A methionine offers a greasy foothold on YffB, a protein from Lactobacillaceae, at a site otherwise made up largely of serines, a glutamine and lysines.

Target sequence: MEQAVYVILLLSRLPQGKTLNSMTISARLGVSQSYLKKIIKALVREHLVDSAPGKNGGFSSARPLSQINMYQVFGAIEGKGSIFNSQYLINDFVEGKDNGNEQECVISEVMDTVEEKLRSALTSVTLDQLLQKIEKIYDISQLDAWIAEVTTPKTVTQG

The starting design is a helical minibinder of 92 residues: NNLSSKERWEIYYELKALASIYDGGFVGTYEEDLAQVKELLARTDKLMFAIYDIQQAEGSTDELDDQMEKASAILDKLDDKEDELEELIENQ

Co-folded model of the target and the binder:
């Protein structure tokens, strides 16, 4: 999840119409190609990153950071299902597991509360707010300089 | 001593080795094949960074571009195989 957030933040710094290929992103963020491709596939599927095909293609931001919250990124990477799946073992613990008499599991109620708090906490944070917090603590001018370098077309040097 | 020349030689042989291993196929259990695919993914990733490092330091060539494209194609096939094997294991 953390790496996916940084992919989105990195792409959001690109000038209009510019893209980065997967090798350049992996090298900048220290992420393996295989893992990055899985991250990007998930982010494209959820419309958080755009993909352009071809040799000069690459990846770019799909929407403004203010329209992306941490829960959307969590859902893209960890899946949209629950982090807890009850096996309804309460019937076995108390007495026998027969009849399929489904009762609400006490542990499921605790985990429902945890998941609700997780969703609420992550939804409350947008990626532009996160970037603003990062910019207050860290100097990101080196990142912007690197972006300018890698997005500048190479030209033939004149003598 | 020419470190770039040694690195280019190692890239050539590793790319051939990865292609040969993939072409030979996978004949283990799903779990054994998945472990092998994950190892080959790590080797292919390392190869792609080795090519990238030379391209950044010395500029790209047609040969380096071709080798990167071939390594990326192997990585894509291994990624697809990994997904296939993971799905098969889940459905057992």
């Amino acid at each position: 999840m953390e790496q996916a957030v940084y992919v989105i933040l990195l792409l959001s710094r690109l000038p209009q119409g510019k893209t980065l290929n997967s090798m350049t992103i992996s090298a900048r963020l220290g992420v393996s190609q295989s893992y990055l491709k899985k991250i990007i596939k998930a982010l494209v599927r959820e419309h958080l990153v755009d993909s352009a095909p071809g040799k000069n293609g690459g990846f770019s931001s799909a929407r403004p950071l203010s329209q992306i919250n941490m829960y959307q990124v969590f859902g893209a990477i960890e899946g949209k299902g629950s982090i807890f799946n009850s096996q309804y073992l309460i019937n076995d613990f108390v007495e026998g597991k027969d009849n399929g008499n489904e009762q609400e599991c006490v542990i499921s109620e605790v985990m429902d509360t945890v998941e609700e708090k997780l969703r609420s906490a992550l939804t409350s944070v947008t990626l532009d707010q996160l970037l603003q917090k990062i910019e207050k603590i860290y100097d990101i001018s080196q990142l912007d300089a690197w972006i300018a370098e890698v997005t500048t077309p190479k030209t033939v040097t004149q003598g | 001593n020419n470190l770039s020349s040694k690195e280019r030689w190692e890239i050539y042989y590793e790319l051939k080795a990865l292609a040969s291993i993939y072409d030979g196929g996978f004949v283990g259990t799903y779990e054994e094949d998945l472990a092998q695919v994950k190892e080959l993914l790590a080797r292919t990733d390392k190869l792609m960074f080795a090519i990238y490092d030379i391209q950044q330091a010395e500029g790209s060539t047609d040969e380096l571009d071709d080798q990167m494209e071939k390594a990326s194609a192997i990585l894509d096939k291994l990624d697809d195989k990994e997904d296939e094997l993971e799905e098969l294991i889940e459905n057992q």

At the outset, binder helix 2 lies against that methionine, M23, and the target's A27, S32 and Q33, while helix 3 runs from M23 past S34, K37 and K38. All structures here are predictions, and every verdict on binding is computed from their interfaces rather than measured.

## Trial 1

Q: What does Y52W/M68D/E82F, spanning binder helices 2 and 3, do to the starting design?

A: Predicted binding is weaker. Binder Y52 and M68 originally cover target M23, and E82 pairs with target K38, but the variant cannot be placed reliably. A charge beside the methionine may be costly, though the three effects cannot be separated.

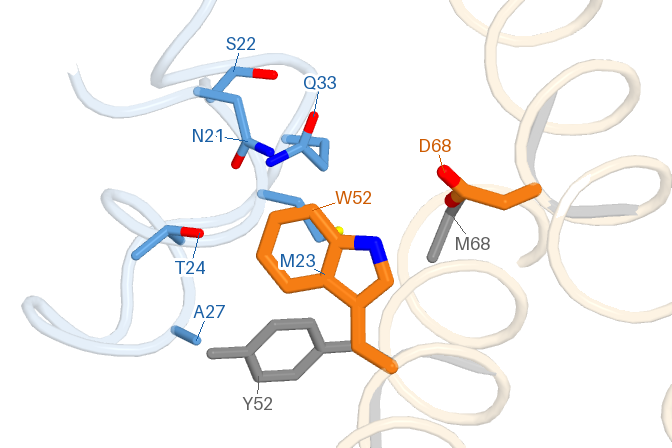
Y52W and M68D are overlaid on the earlier pose near target M23, A27 and Q33, with old side chains gray, new ones orange and target residues blue. The close-ups each come from a single predicted structure, whose polar contacts are dashed; the text goes by what most predictions agree on, which may be fewer bonds.

## Trial 2

Q: What happens with E82S alone, on helix 3?

A: Predicted affinity is about the same. Serine gives up the salt bridge to target K38 and finds no lasting partner, which suggests that this bridge is dispensable. The replacement is not kept.

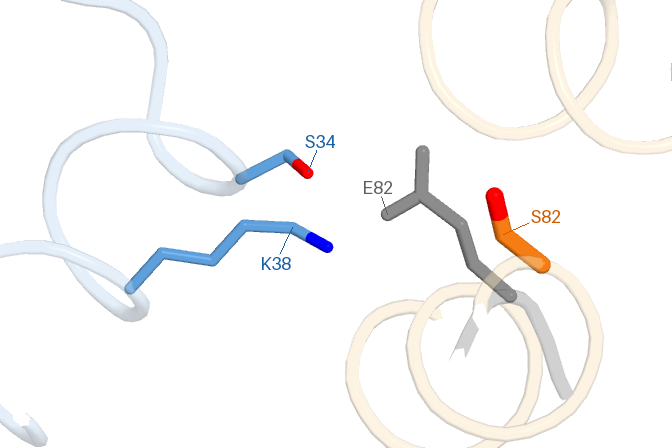
E82S is shown with target S34 and K38.

## Trial 3

Q: How does L41M/L75V/E82N fare?

A: It comes out behind in the prediction, with no dependable binding geometry. Binder L41 only grazes target S34, whereas L75 rests against target Q33, S34 and K37. Shortening L75 to valine, which also suits helices less well, is a plausible but unproven cause.

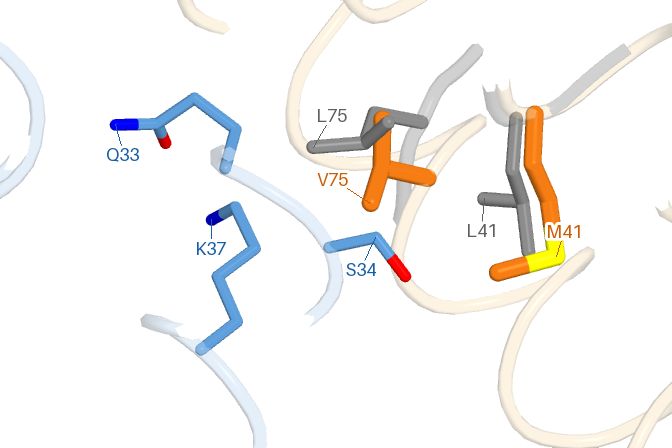
L75V and L41M appear beside target Q33, S34 and K37.

## Trial 4

Q: What is the effect of D45P, within helix 2?

A: It is expected to hurt binding. Binder D45 sits against target S32 and hydrogen bonds to the backbone of Q33. Proline cannot supply that bond and tends to disrupt helices, either of which could explain why the binder's position becomes uncertain.

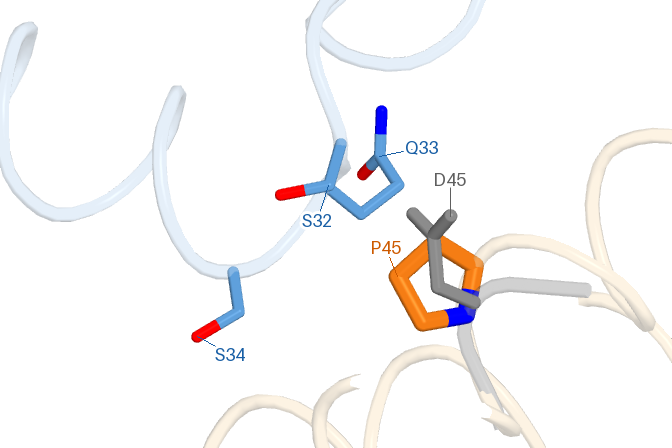
D45P is laid onto the earlier pose by target S32, Q33 and S34.

## Trial 5

Q: What follows from L41V/D45R/F49H, all on helix 2?

A: Predicted affinity decreases, and no convincing complex emerges. Arginine reverses the charge facing the backbone of target Q33, while histidine puts a more polar ring where F49 meets target M23, S26 and A27. Either could contribute, as could the peripheral valine.

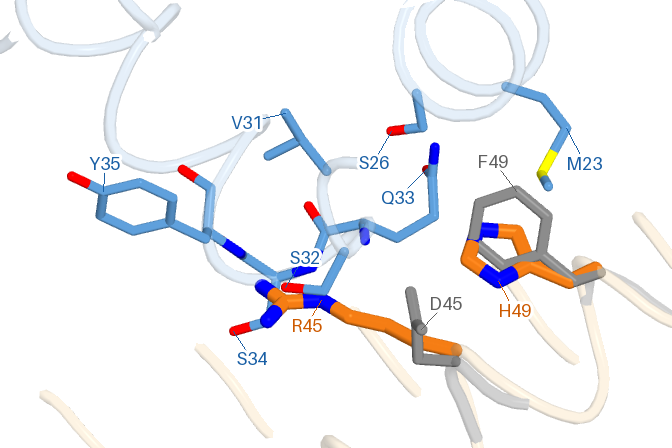
F49H and D45R are superimposed on the earlier pose near target M23, S26, S32 and Q33.

## Trial 6

Q: Where does D45E/D83Q leave the design?

A: Behind in the prediction, and without a settled placement. Binder D83, on helix 3, only brushes target K38, so suspicion falls on D45E. Glutamate keeps the charge but may be too long for the bond to the target's Q33 backbone, an inference this pair cannot confirm.

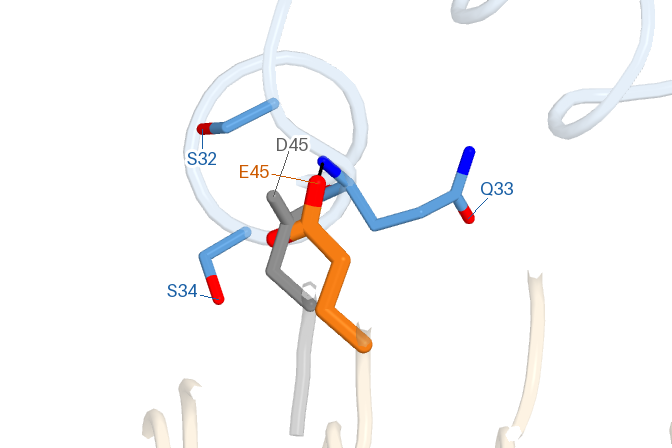
D45E is drawn with target S32, Q33 and S34.

## Trial 7

Q: How does the design respond to M68I/D79N/E82I along helix 3?

A: Its predicted binding is weaker. The original residues meet target M23, S34 and K38 respectively, and the variant's contacts are too uncertain to read. Isoleucine's branched shape may fit M23 less well than a flexible methionine, but no replacement is tested alone.

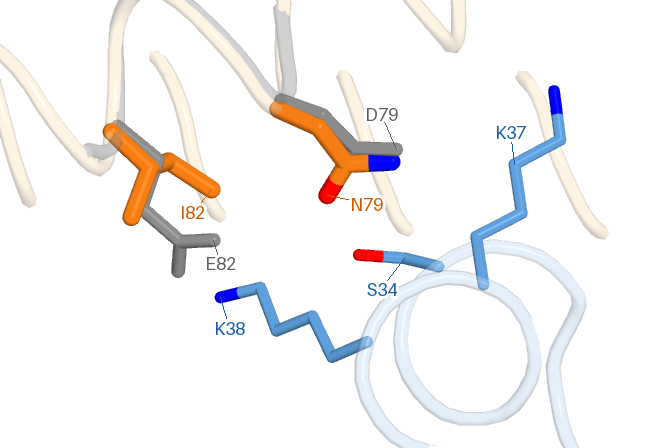
D79N and E82I are set on the earlier pose beside target S34, K37 and K38.

## Trial 8

Q: What comes of lengthening an acid with D83E?

A: Predicted affinity hardly moves. Aspartate only skims target K38, and glutamate makes no steady contact. Binder S72 loses its hydrogen bond to target K37 and binder L75 its contact with target S34, apparently at little cost. The starting design remains the best design so far.

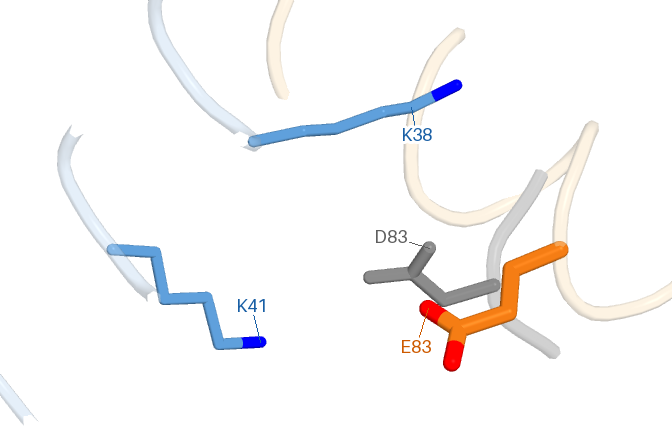
D83E is shown near target K38 and K41.

## Trial 9

Q: What about L41F/F49L/L75F, which exchanges leucines and phenylalanines?

A: The combination is expected to hurt, and it yields no trustworthy docking. New rings could crowd target Q33, S34 and K37, while leucine offers less surface to target M23. The responsibility cannot be assigned to any one of them.

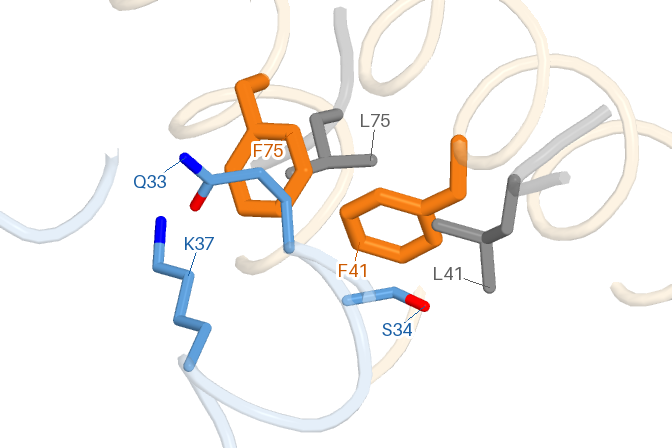
L75F and L41F appear with target Q33, S34 and K37.

## Trial 10

Q: How does the larger ring of F49W perform?

A: Predicted affinity decreases. Binder F49 fits against target M23, S26 and A27, but with tryptophan the complex is poorly defined. This patch probably lacks room for a double ring.

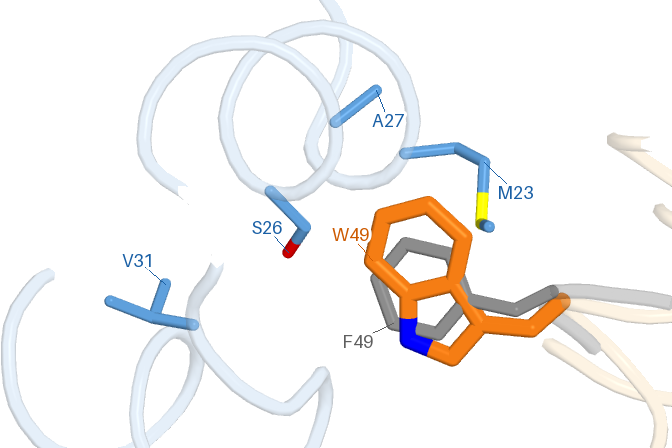
F49W is drawn beside target M23, S26, A27 and V31.

## Trial 11

Q: What is the result of D45N/Q55R/I74V?

A: The variant comes out behind in the prediction, its position on the target unresolved. Of these binder residues, only D45 has steady target contacts beforehand. Asparagine is similar in size but neutral, hinting that charge matters near the target's Q33 backbone, although the other replacements could affect the binder's fold.

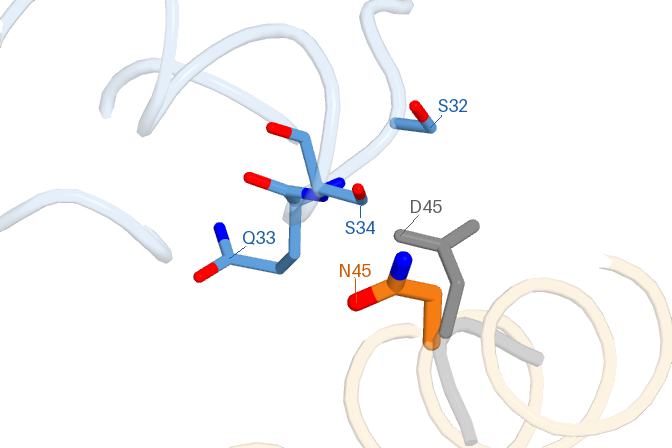
D45N is overlaid on the earlier pose near target S32, Q33 and S34.

## Trial 12

Q: What does removing a hydroxyl with Y52F do on helix 2?

A: It leaves predicted binding essentially unchanged and is not carried forward. Phenylalanine still covers target M23 and A27 and also touches T24. The ring therefore seems to matter more than its hydroxyl.

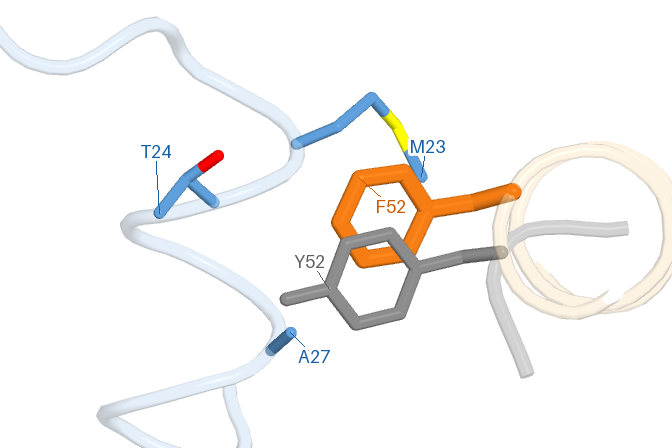
Y52F is shown against target M23, T24 and A27.

## Trial 13

Q: How does D76I, on helix 3, turn out?

A: Predicted binding is weaker. Binder D76 forms a salt bridge with target K37, which isoleucine cannot do, and the variant has no reliable arrangement on the target. This charge pair appears to be important.

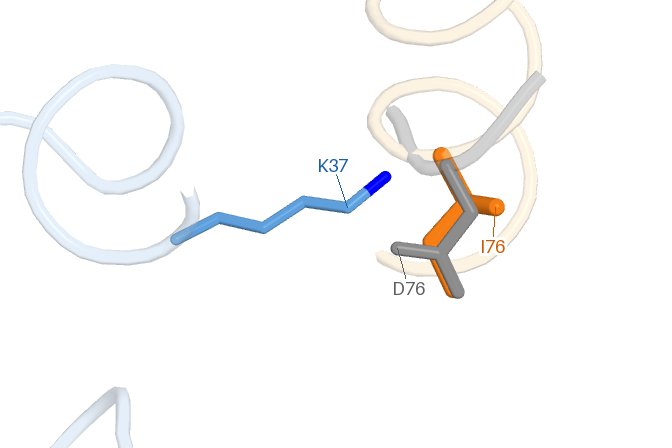
D76I is drawn with target K37.

## Trial 14

Q: What happens with L18Q/D79L, on helices 1 and 3?

A: Predicted affinity increases greatly, making this the best design so far. Binder position 79 trades a hydrogen bond to target S34 for packing against S34 and K37, while binder S72 loses its bond to K37. Leucine may suit the hydrocarbon stem of the lysine and avoid the cost of partly burying an acid. Position 18 has no steady target contact before or after, but both replacements are carried forward.

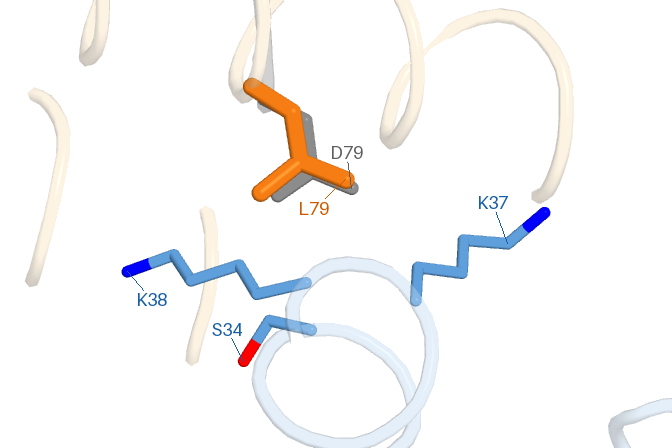
D79L appears beside target S34, K37 and K38.

## Trial 15

Q: What does D45R/L75E/L79K do to this new design?

A: Predicted binding is far weaker, and no credible complex forms in the prediction. Charges replace both leucines lying against target S34 and K37, and the acid facing the target's Q33 backbone becomes a base. Lost packing and repulsion from the target's lysines are both plausible causes.

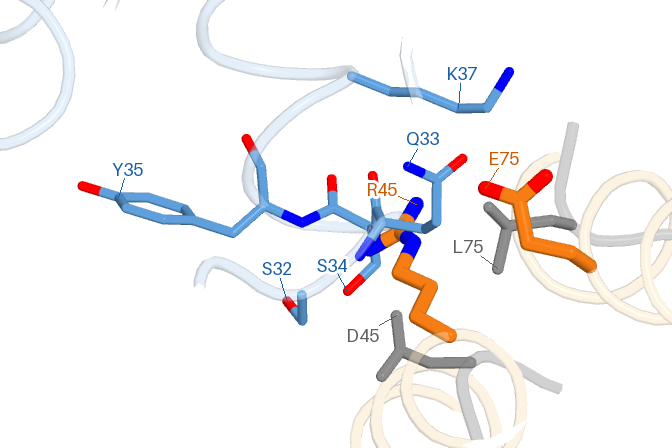
L75E and D45R are laid onto the earlier pose near target S32, Q33, S34 and K37.

## Trial 16

Q: What is the effect of E86Y, toward the end of helix 3?

A: It is expected to help, and it joins the best design so far. Neither glutamate nor tyrosine touches the target consistently. Binder S72 regains its hydrogen bond to target K37, but the contacts do not clearly explain the gain.

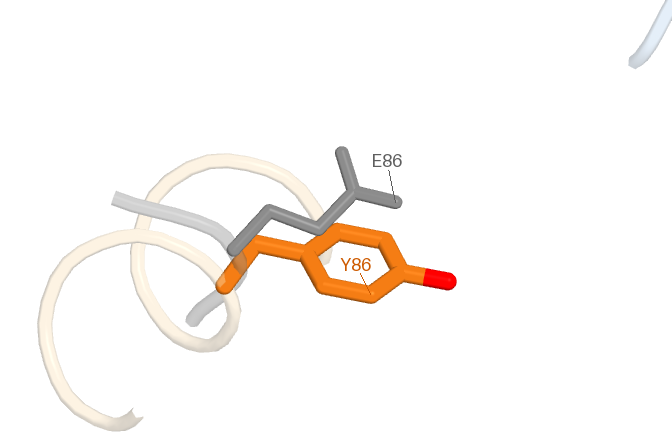
E86Y is shown with no target residue close enough to draw.

## Trial 17

Q: What if L79D restores the original aspartate?

A: Predicted affinity decreases sharply, so leucine stays. Binder L79 by now lies against target S34, K37 and K38, whereas aspartate touches and hydrogen bonds to S34 alone. Because binder Q18 is still present, this reversal points to leucine as the main source of the gain in trial 14.

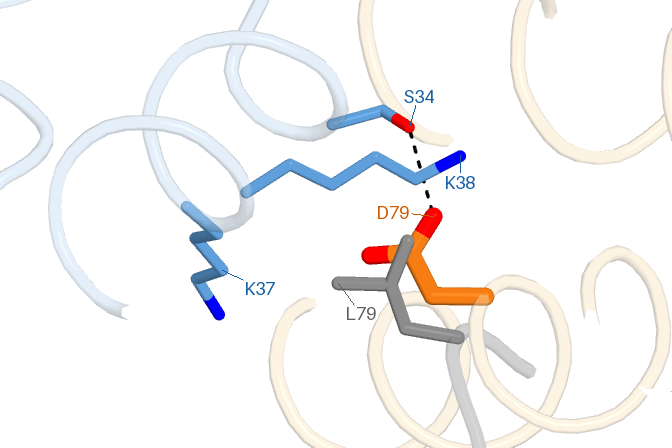
L79D is drawn with target S34, K37 and K38.

## Trial 18

Q: How does M48T/F49L/S72D, across helices 2 and 3, compare?

A: It comes out ahead in the prediction and is kept. Binder T48 gives up contact with target M23 but adds a hydrogen bond to Q33. Binder L49 holds on to M23 while releasing target S26 and A27. Where S72 had a hydrogen bond to target K37, D72 forms a salt bridge and also bonds to Q33. Elsewhere, binder D45 shifts its bonding from the Q33 backbone to the backbone and side chain of target S34, which binder L75 no longer touches. The richer polar network may outweigh the lost packing, though no single replacement can take the credit.

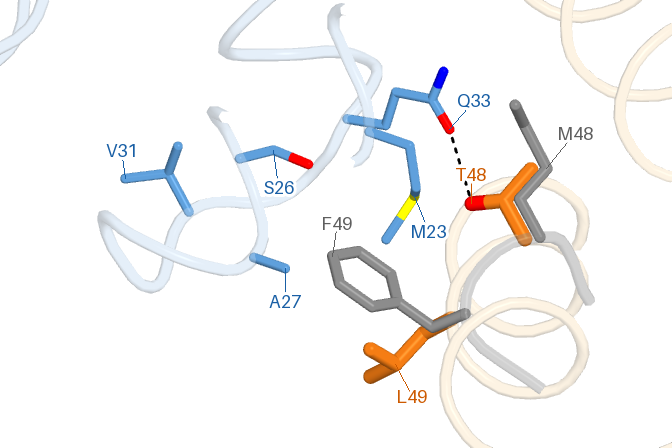
F49L and M48T appear with target M23, S26, A27 and Q33.

## The final design

The design from trial 18 is the best overall. It carries L18Q/M48T/F49L/S72D/D79L/E86Y, and its predicted binding is far stronger than that of the starting design, with a confidently modelled interface.

Final sequence: NNLSSKERWEIYYELKAQASIYDGGFVGTYEEDLAQVKELLARTDKLTLAIYDIQQAEGSTDELDDQMEKADAILDKLLDKEDELYELIENQ

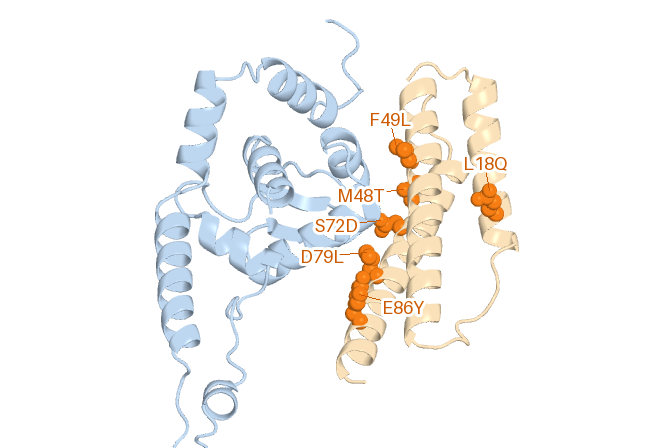
The whole final complex shows the target in pale blue and the binder in pale orange, with side chains that differ from the start as orange spheres.

## What this target wants

The predictions favor a mix of nonpolar packing and negative charge around target K37. Binder L75 and L79 lie against it, while D72 and D76 pair with its charged tip. The clearest single-replacement evidence is for leucine over aspartate at 79 and aspartate over isoleucine at 76, so positions just a helical turn apart call for opposite chemistry.

At target S32, Q33 and S34, the predictions favor short hydrogen-bonding side chains: binder D45, along with T48 and D72, which are tested only as part of a group. Every variant lacking D45 falls behind, although only proline is tried alone. Target M23 is covered by binder L49, Y52 and M68, with phenylalanine serving about as well as tyrosine at 52.

The edge looks more forgiving. Binder E82 and D83 end up paired with target K38 and K41, yet E82S and D83E change little in the starting design. Tyrosine is favored at 86 for reasons that remain unclear.

The predictions argue against proline at binder position 45, tryptophan at 49, a nonpolar replacement for the acid at 76 and, most strongly, aspartate at 79. Combined replacements also suggest caution about resizing L75 or putting a charge at 68 or 75.